Mutating a minibinder against an ABC transporter related protein

The target is an ABC transporter related protein from Gammaproteobacteria: MSSSTPLIALKGVSFQHADESVTANKLDFELYSGQSVAISGINGSGKSTLLSLIMGLRSVSSGEVYLFGHSCRTEADFSRFRTRIGMVFQDPDDQLFCPTVIEDVCFGPLNQGLTRTDAIVRARKILKQLNVSHLENKITYQLSGGQKRVVALASVLAMKPEILLLDEPTNDLDPENTRRLIDILRELSLPMILICHDANICAQLVNKEYQLTQGTMVALP

The starting binder is: MESLKERLIISVIYHFGMVPNPELLKKLFGGYKEKLLRIFEENPEITEEEKMEIIEVAVDAFVERVSGEFFDKPPEKVERKVGL

The predicted pose of the binder on its target:
Amino acid sequence: MSSSTPLIALKGVSFQHADESVTANKLDFELYSGQSVAISGINGSGKSTLLSLIMGLRSVSSGEVYLFGHSCRTEADFSRFRTRIGMVFQDPDDQLFCPTVIEDVCFGPLNQGLTRTDAIVRARKILKQLNVSHLENKITYQLSGGQKRVVALASVLAMKPEILLLDEPTNDLDPENTRRLIDILRELSLPMILICHDANICAQLVNKEYQLTQGTMVALP
Amino acid sequence: MESLKERLIISVIYHFGMVPNPELLKKLFGGYKEKLLRIFEENPEITEEEKMEIIEVAVDAFVERVSGEFFDKPPEKVERKVGL
Repeated sequence: MSSSTPLIALKGVSFQHADESVTANKLDFELYSGQSVAISGINGSGKSTLLSLIMGLRSVSSGEVYLFGHSCRTEADFSRFRTRIGMVFQDPDDQLFCPTVIEDVCFGPLNQGLTRTDAIVRARKILKQLNVSHLENKITYQLSGGQKRVVALASVLAMKPEILLLDEPTNDLDPENTRRLIDILRELSLPMILICHDANICAQLVNKEYQLTQGTMVALP
Repeated sequence: MESLKERLIISVIYHFGMVPNPELLKKLFGGYKEKLLRIFEENPEITEEEKMEIIEVAVDAFVERVSGEFFDKPPEKVERKVGL
């Protein structure tokens, strides 16, 4: 058994949508340092909702959420940890909101207290690492789907998160950009929860797999 | 799987829940106004009731952040729990 404190813990978590579909039914889950976990399940099983519950964007019906060893119940509880957890939404249009790429990538650093000048330096560095410096002054909603995904990842990575929550991060990427993203994620070596339906991508990124079915998590061999 | 309304509300809570900076809060609110107007134009099936709900969440989140530091008022619509 691990002797460390989990980075994320869900203890007896339940959540039922208004349409009576169930994402969690007394669900237990832990993420530890050094772990990269894939979660699979059929569409509608609640994988994206589970990430929202971890981030406090949806309220659990019952049970407890722990982030970095702290019980989180209120907005204030969750808010103190949000810049330390890098969440990438399934649809990059839910994540990107500023007029230009550079503005969207600066948003996290500015929230962390960097000056405008220092935020721009950090944002440009991450755009260069992702090979999208040429997009800096582009209008975000006019980007291609693949470009939006890389920029959304840039905006998350600019916060220097300690954990990644990735919801289908390779959708709409061509093979070259998919490979580039996988290489970057492997190099970062951050603890992560990955929602991805591609077994080959999962095999390259995660060291443990779970299936979400009818509100419970089942470890896969 | 989540409705467009639910996704937009979650997105608002996520972004506004990270903001301590007044200048950034103003930029965030402006950016979301432009984004929401574009989405509403592109998705005419969204009812007026749904539009108002999304807008109200965004306005309440903005007002809470501005007022909370200055006037010490509790957030009535967001309650002590986040989300939908």

All structures here are computed rather than measured, so read every effect on binding as a prediction.

Would mutating the binder's Tyr14 to Lys and Arg80 to Met likely compromise its hold on the target?

Result: Yes, likely compromising it severely, so the starting design remains the parent, the best design so far. Tyr14, in the first helix, rests against the target's Met55, Leu57 and Phe89, while the binder's loop residue Arg80 has no steady contact. This candidate cannot be placed reliably on the target. A charged lysine plausibly suits that greasy patch poorly.

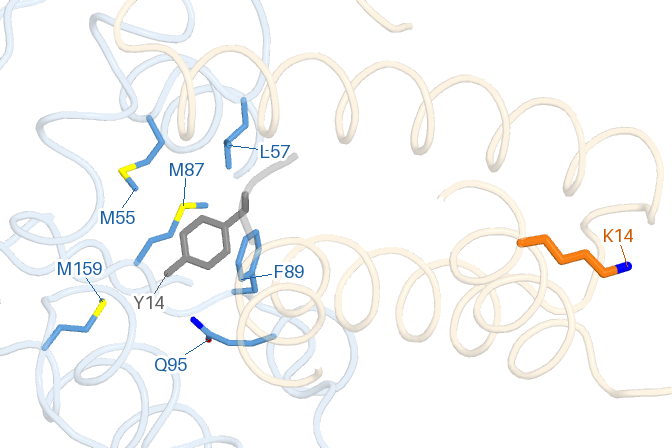
Tyr14 to Lys, laid onto the parent's pose near the target's Met55, Leu57 and Phe89, with the old side chain gray, the new one orange and target residues blue. Dashes in these pictures mark polar contacts in a single prediction; the text follows the consensus of the predictions, so the two can differ.

What does mutating Lys5 to Met and Gly31 to Phe do to binding?

Result: It sharply weakens predicted binding, and the parent stays. Lys5, in the first helix, has no steady contact, and Gly31, in the second, only grazes the target's Phe97. The candidate has no trustworthy pose, so contacts cannot show which mutation is responsible.

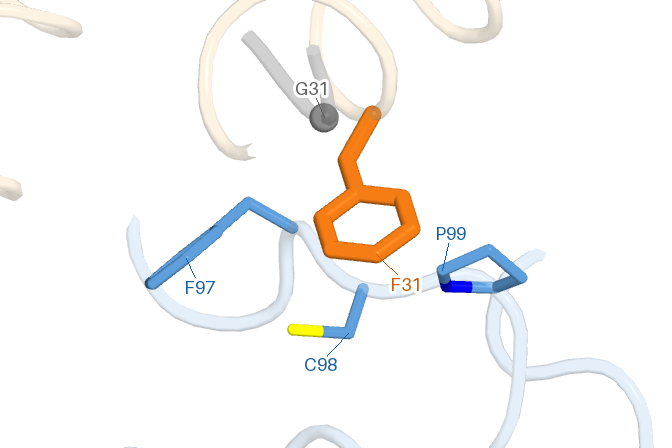
Gly31 to Phe, with the target's Phe97, Cys98 and Pro99.

After Gly31 to Phe and Pro75 to Leu, how well does this binder bind?

Result: Probably better than before, and both mutations enter the parent. Phe31 lies against the target's Phe97, Cys98 and Pro99, a nonpolar surface that glycine left largely uncovered. Loop position 75 makes no steady contact either way, and the binder's Lys27 loses its salt bridge to the target's Glu103. The ring is the likeliest source of the gain, though its different fate alongside Met5 shows that the accompanying mutation matters.

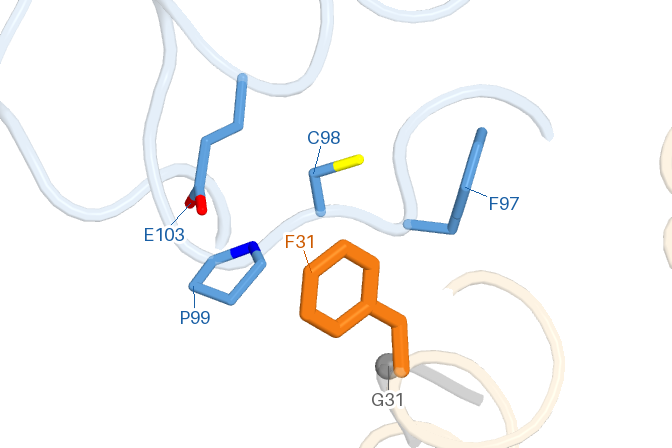
Gly31 to Phe, with the target's Phe97, Cys98, Pro99 and Glu103.

Is the interaction with the target likely to be reinforced by Glu2 to Met and Ile10 to Tyr?

Result: No, likely undermined, and neither is kept. Near the binder's N-terminus, Met2 gives up the salt bridge that Glu2 makes with the target's Arg58. In the first helix, Ile10 contacts the target's Leu57, Arg58 and Phe89, whereas Tyr10 retains only Arg58. The lost charge pair and the bulky ring could both contribute.

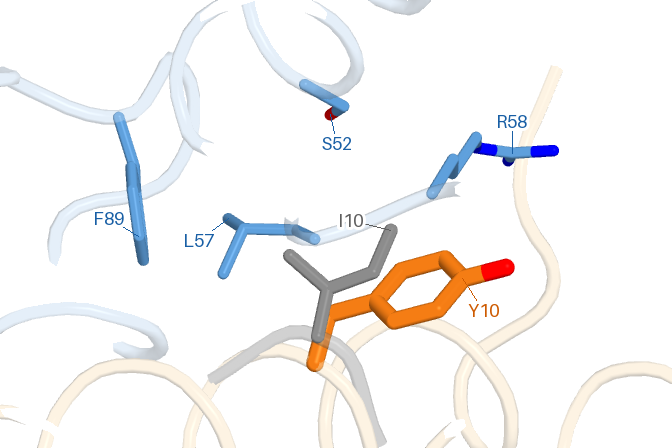
Ile10 to Tyr, with the target's Leu57, Arg58 and Phe89.

With Pro20 to Lys and Lys27 to Ile, is binding to the target tightened or loosened?

Result: Greatly tightened, by the look of the model, and this candidate becomes the parent. Pro20, in the loop between the first two helices, simply leans on the target's Asn111. Lys20 hydrogen-bonds to the backbone of the target's Ser79, lies along Thr83 and uses its own backbone to bond with Asn111. The binder's Gly17 also gains a backbone hydrogen bond to the target's Arg82.

Unlike proline, lysine has a backbone NH and a long, flexible side chain, which may help the loop settle in. Position 27 has no steady contact before or after, though an indirect contribution remains possible.

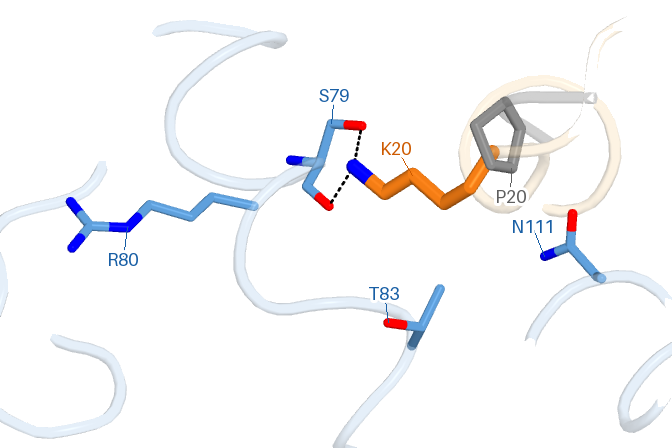
Pro20 to Lys, with the target's Ser79, Thr83 and Asn111.

Should I expect Lys20 to Pro and Phe31 to Gly to leave binding to the target intact, or change it?

Result: Expect a change, much for the worse, so the parent stands. Pro20 touches only the target's Asn111, without lysine's hydrogen bonds. Gly31 just brushes the target's Phe97, where the ring reached Phe97, Cys98, Pro99 and Glu103. Reverting both suggests that they matter, without revealing their separate shares.

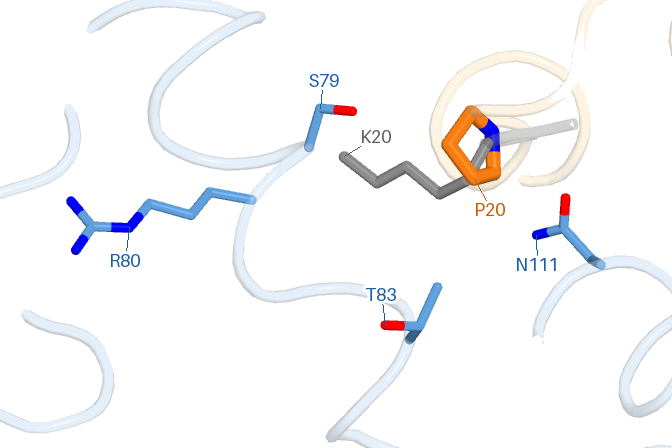
Lys20 to Pro, with the target's Ser79, Thr83 and Asn111.

Would Ile13 to Tyr and Leu24 to Phe likely compromise the binder's hold?

Result: Yes, likely compromising it, and both are dropped. Ile13, in the first helix, sits against the target's Leu57, which Tyr13 hardly reaches. In the second helix, Phe24 keeps leucine's contacts with the target's Phe107, Leu110 and Asn111, but the binder's Leu28 loses Phe107. The larger rings may disturb neighboring packing.

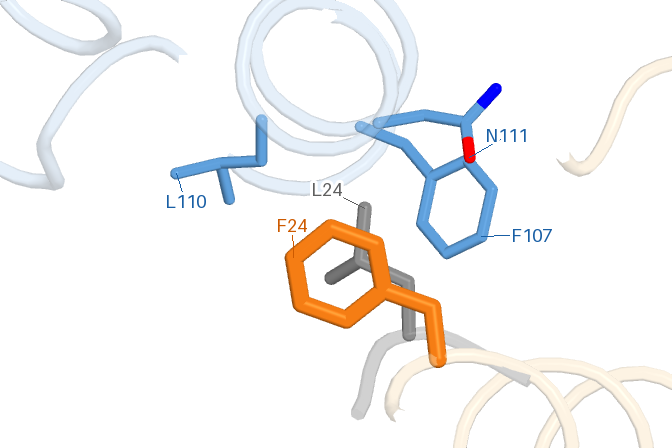
Leu24 to Phe, with the target's Phe107, Leu110 and Asn111.

What does mutating the binder's Arg7 to Gln and Arg80 to Gly do to binding?

Result: Nothing notable; predicted binding holds steady, and the parent is retained. Arg7, in the first helix, forms salt bridges with the target's Asp91 and Asp94, and Gln7 hydrogen-bonds to the same pair. A neutral donor apparently serves these carboxylates about as well. Binder position 80 remains without steady contact.

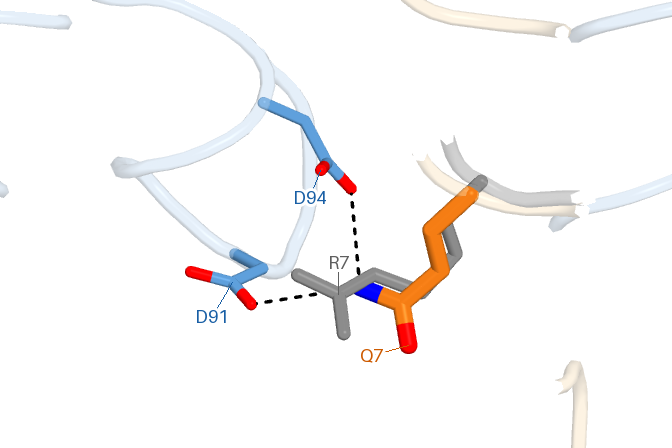
Arg7 to Gln, with the target's Asp91 and Asp94.

After Val82 to Tyr and Gly83 to Leu in the binder's tail, how well does it bind?

Result: Probably about as well as before, so neither is adopted. Neither original residue has a steady contact in the parent. Tyr82 skims the target's Arg116, Leu83 meets its Glu103, Phe107 and Leu110, and the binder's Leu84 gains contacts too. These bring no clear benefit, perhaps because pinning down a flexible tail has its own cost.

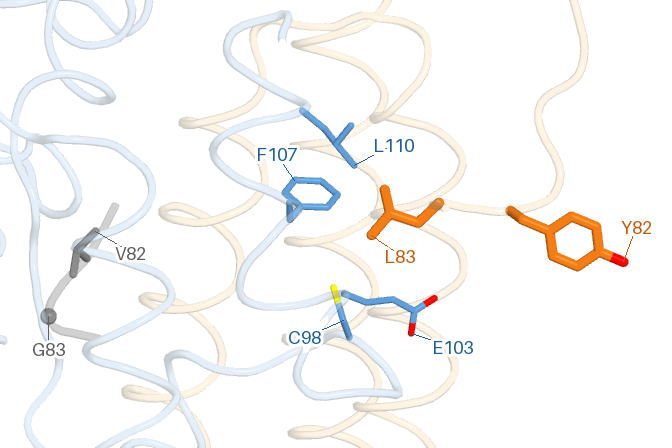
Gly83 to Leu and Val82 to Tyr, with the old binder laid onto the new pose near the target's Glu103, Phe107 and Leu110.

Is the interaction likely to be reinforced by Ile10 to Met and Leu28 to Met?

Result: No, likely left as is, and the parent is unchanged. Met10 keeps isoleucine's contact with the target's Arg58 but loses Leu57. Met28, in the second helix, covers the target's Phe97 and Phe107 just as leucine does. Flexible, nonpolar methionine seems an adequate substitute at both sites.

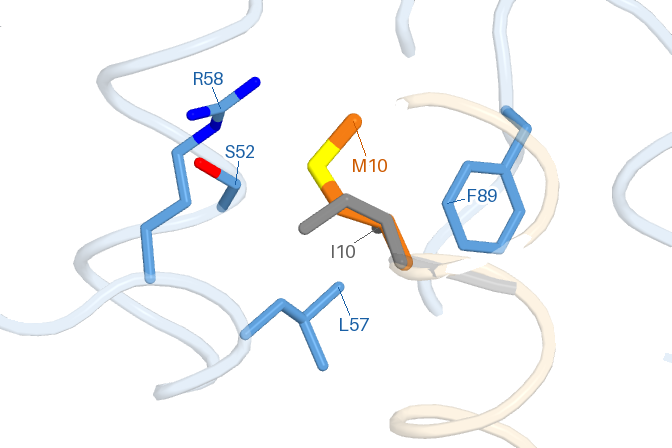
Ile10 to Met, with the target's Leu57 and Arg58.

With Glu2 to Asp and Ile10 to Tyr, is binding tightened or loosened?

Result: Loosened, going by the prediction, and both are discarded. Asp2 preserves the salt bridge to the target's Arg58. Tyr10 keeps isoleucine's contacts with the target's Leu57 and Arg58 and adds a hydrogen bond to Arg58, but the binder's Gly17 loses its bond to the target's Arg82. With the charge pair intact, suspicion falls on the ring, although the shorter acid may also matter.

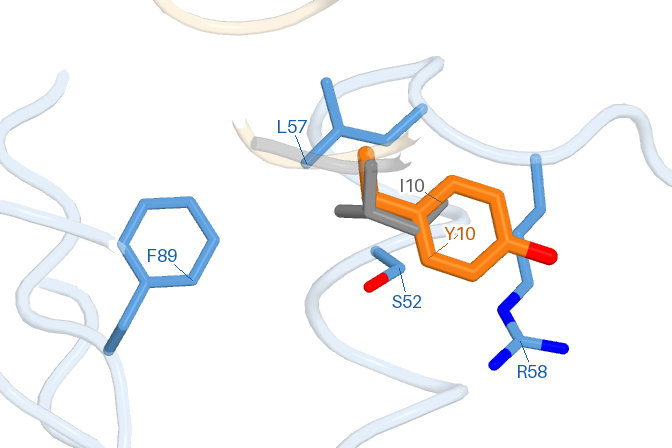
Ile10 to Tyr, with the target's Ser52, Leu57 and Arg58.

Should I expect Met18 to Asp and Leu24 to Phe to preserve binding, or change it?

Result: Expect it to change, heavily for the worse, leaving the parent in place. Met18, at the end of the first helix, nestles against the target's Arg82, Thr83 and Met159. Asp18 gains a salt bridge to Arg82 and a hydrogen bond to the target's Ser79, but abandons Thr83 and Met159. Phe24 again keeps leucine's partners. The new polar bonds probably fail to repay the lost packing and the cost of stripping water from a charge.

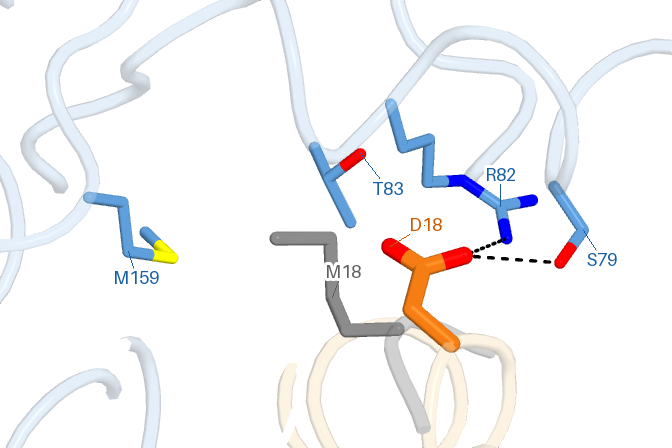
Met18 to Asp, with the target's Ser79, Arg82, Thr83 and Met159.

Would mutating the binder's Phe31 to Tyr and Arg80 to Glu likely compromise its hold?

Result: Unlikely; the hold probably stays the same, as does the parent. Tyr31 covers the same target residues as phenylalanine and adds a hydrogen bond to Glu103, while binder position 80 still has no steady contact. The ring appears to do the work, with little added by the hydroxyl.

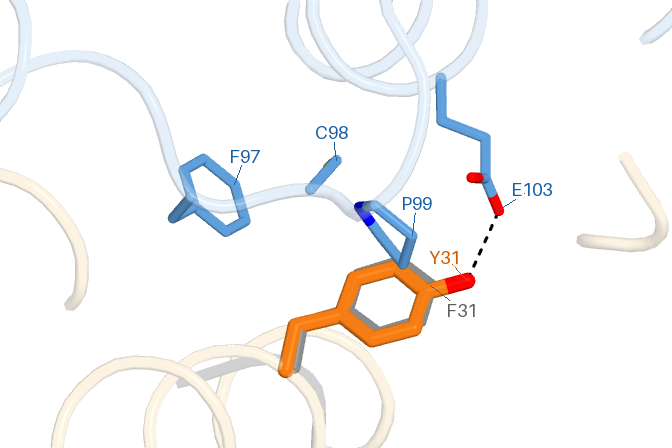
Phe31 to Tyr, with the target's Phe97, Cys98, Pro99 and Glu103.

What does mutating Ile10 to Phe and Ser11 to His do to binding?

Result: It weakens computed binding, and neither is carried forward. Phe10 keeps the target's Leu57 but trades Arg58 for Ser52 and Phe89. In the same helix, Ser11 hydrogen-bonds to the backbone of the target's Asp94; His11 touches Asp94 and Phe89 without that bond. The binder's Arg7 and Ile13 also lose packing, suggesting that the added bulk unsettles the helix.

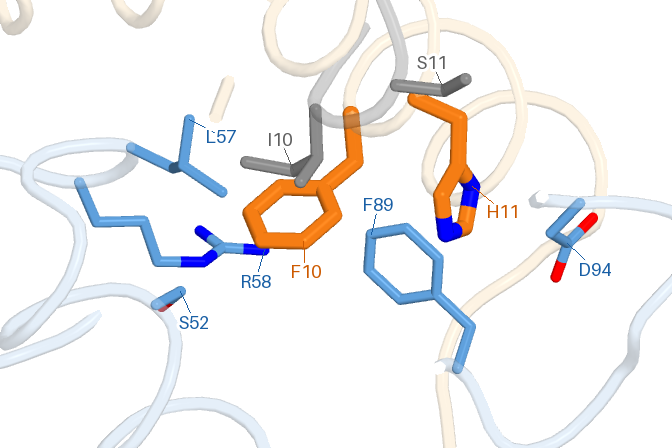
Ile10 to Phe and Ser11 to His, with the target's Ser52, Leu57, Arg58, Phe89 and Asp94.

After Ser11 to Leu and Phe31 to Gly, how well does this binder bind?

Result: Probably far less well than before, so the parent stays. Leu11 reaches the target's Phe89 and Asp94 but cannot make serine's hydrogen bond. Gly31 gives up nearly all of the ring's contacts, the binder's Tyr32 loses the target's Phe97, and the pose shifts. Both helices seem to lose an anchor.

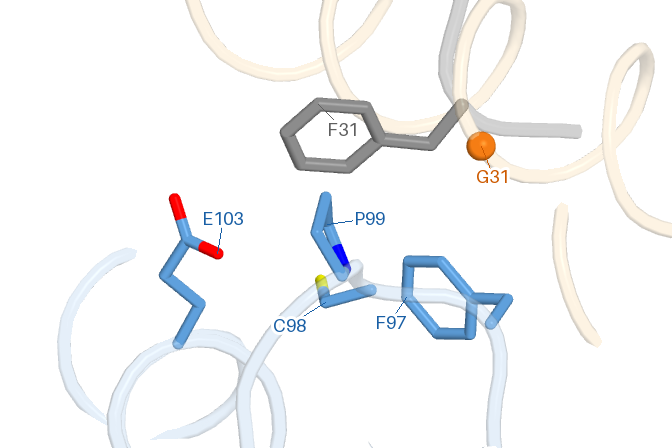
Phe31 to Gly, with the target's Phe97, Cys98, Pro99 and Glu103.

Is the interaction likely to be reinforced by Leu24 to His and Phe31 to Ile?

Result: No, likely undermined, and neither is kept. His24 still touches the target's Leu110 and hydrogen-bonds to Asn111, but loses Phe107. Ile31 retains the target's Phe97 and Pro99 while missing Cys98 and Glu103. The binder's Met18 and Asn21 also lose backbone bonds to the target's Asn111. Poorer coverage by the second helix may explain the decline.

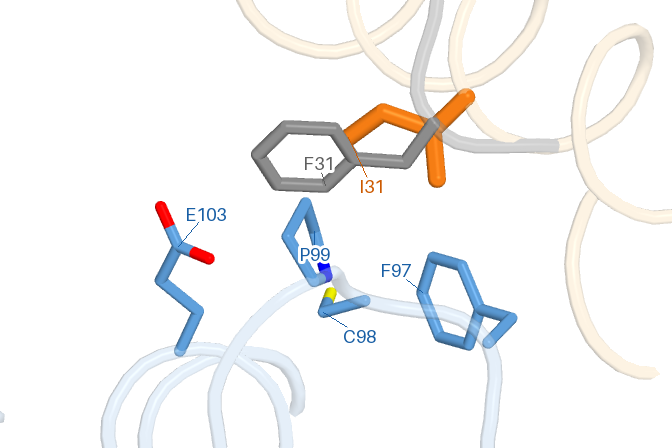
Phe31 to Ile, with the target's Phe97, Cys98, Pro99 and Glu103.

The best design overall is the fifth candidate, predicted to bind far better than the start. It carries Pro20 to Lys, Lys27 to Ile, Gly31 to Phe and Pro75 to Leu.

Its sequence is: MESLKERLIISVIYHFGMVKNPELLKILFGFYKEKLLRIFEENPEITEEEKMEIIEVAVDAFVERVSGEFFDKPLEKVERKVGL

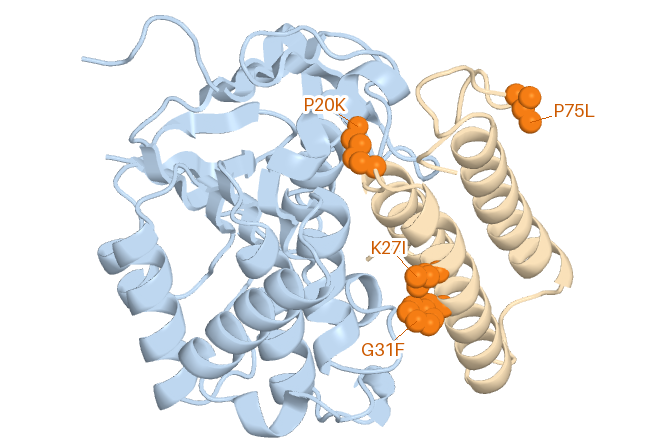
The whole final complex, with the target pale blue, the binder pale orange and side chains that differ from the start as orange spheres.

What does this target want from a binder? Because mutations came in pairs, each preference is an inference. The predictions favor nonpolar coverage of the target's Phe97 to Pro99 loop by Phe or Tyr at binder position 31, with Leu or Met at 28 and Leu at 24 against the target's Phe107. In the first helix, they favor Tyr14 on the target's Met55, Leu57 and Phe89, Met18 against its Thr83 and Met159, Ile or Met at 10, and Ile at 13.

Among polar contacts, they favor Lys20 linking the target's Ser79 and Asn111, a small Ser11 bonded to the target's Asp94 backbone, and Arg or Gln at 7 facing its Asp91 and Asp94. The final model also pairs the binder's Glu2 with the target's Arg58.

The predictions argue against charge at binder positions 14 and 18, rings at 10, 13 and 24, bulk at 11, proline at 20, and glycine or isoleucine at 31. Extra tail contacts bring no clear predicted gain, and neither do new hydrogen bonds that displace nonpolar packing.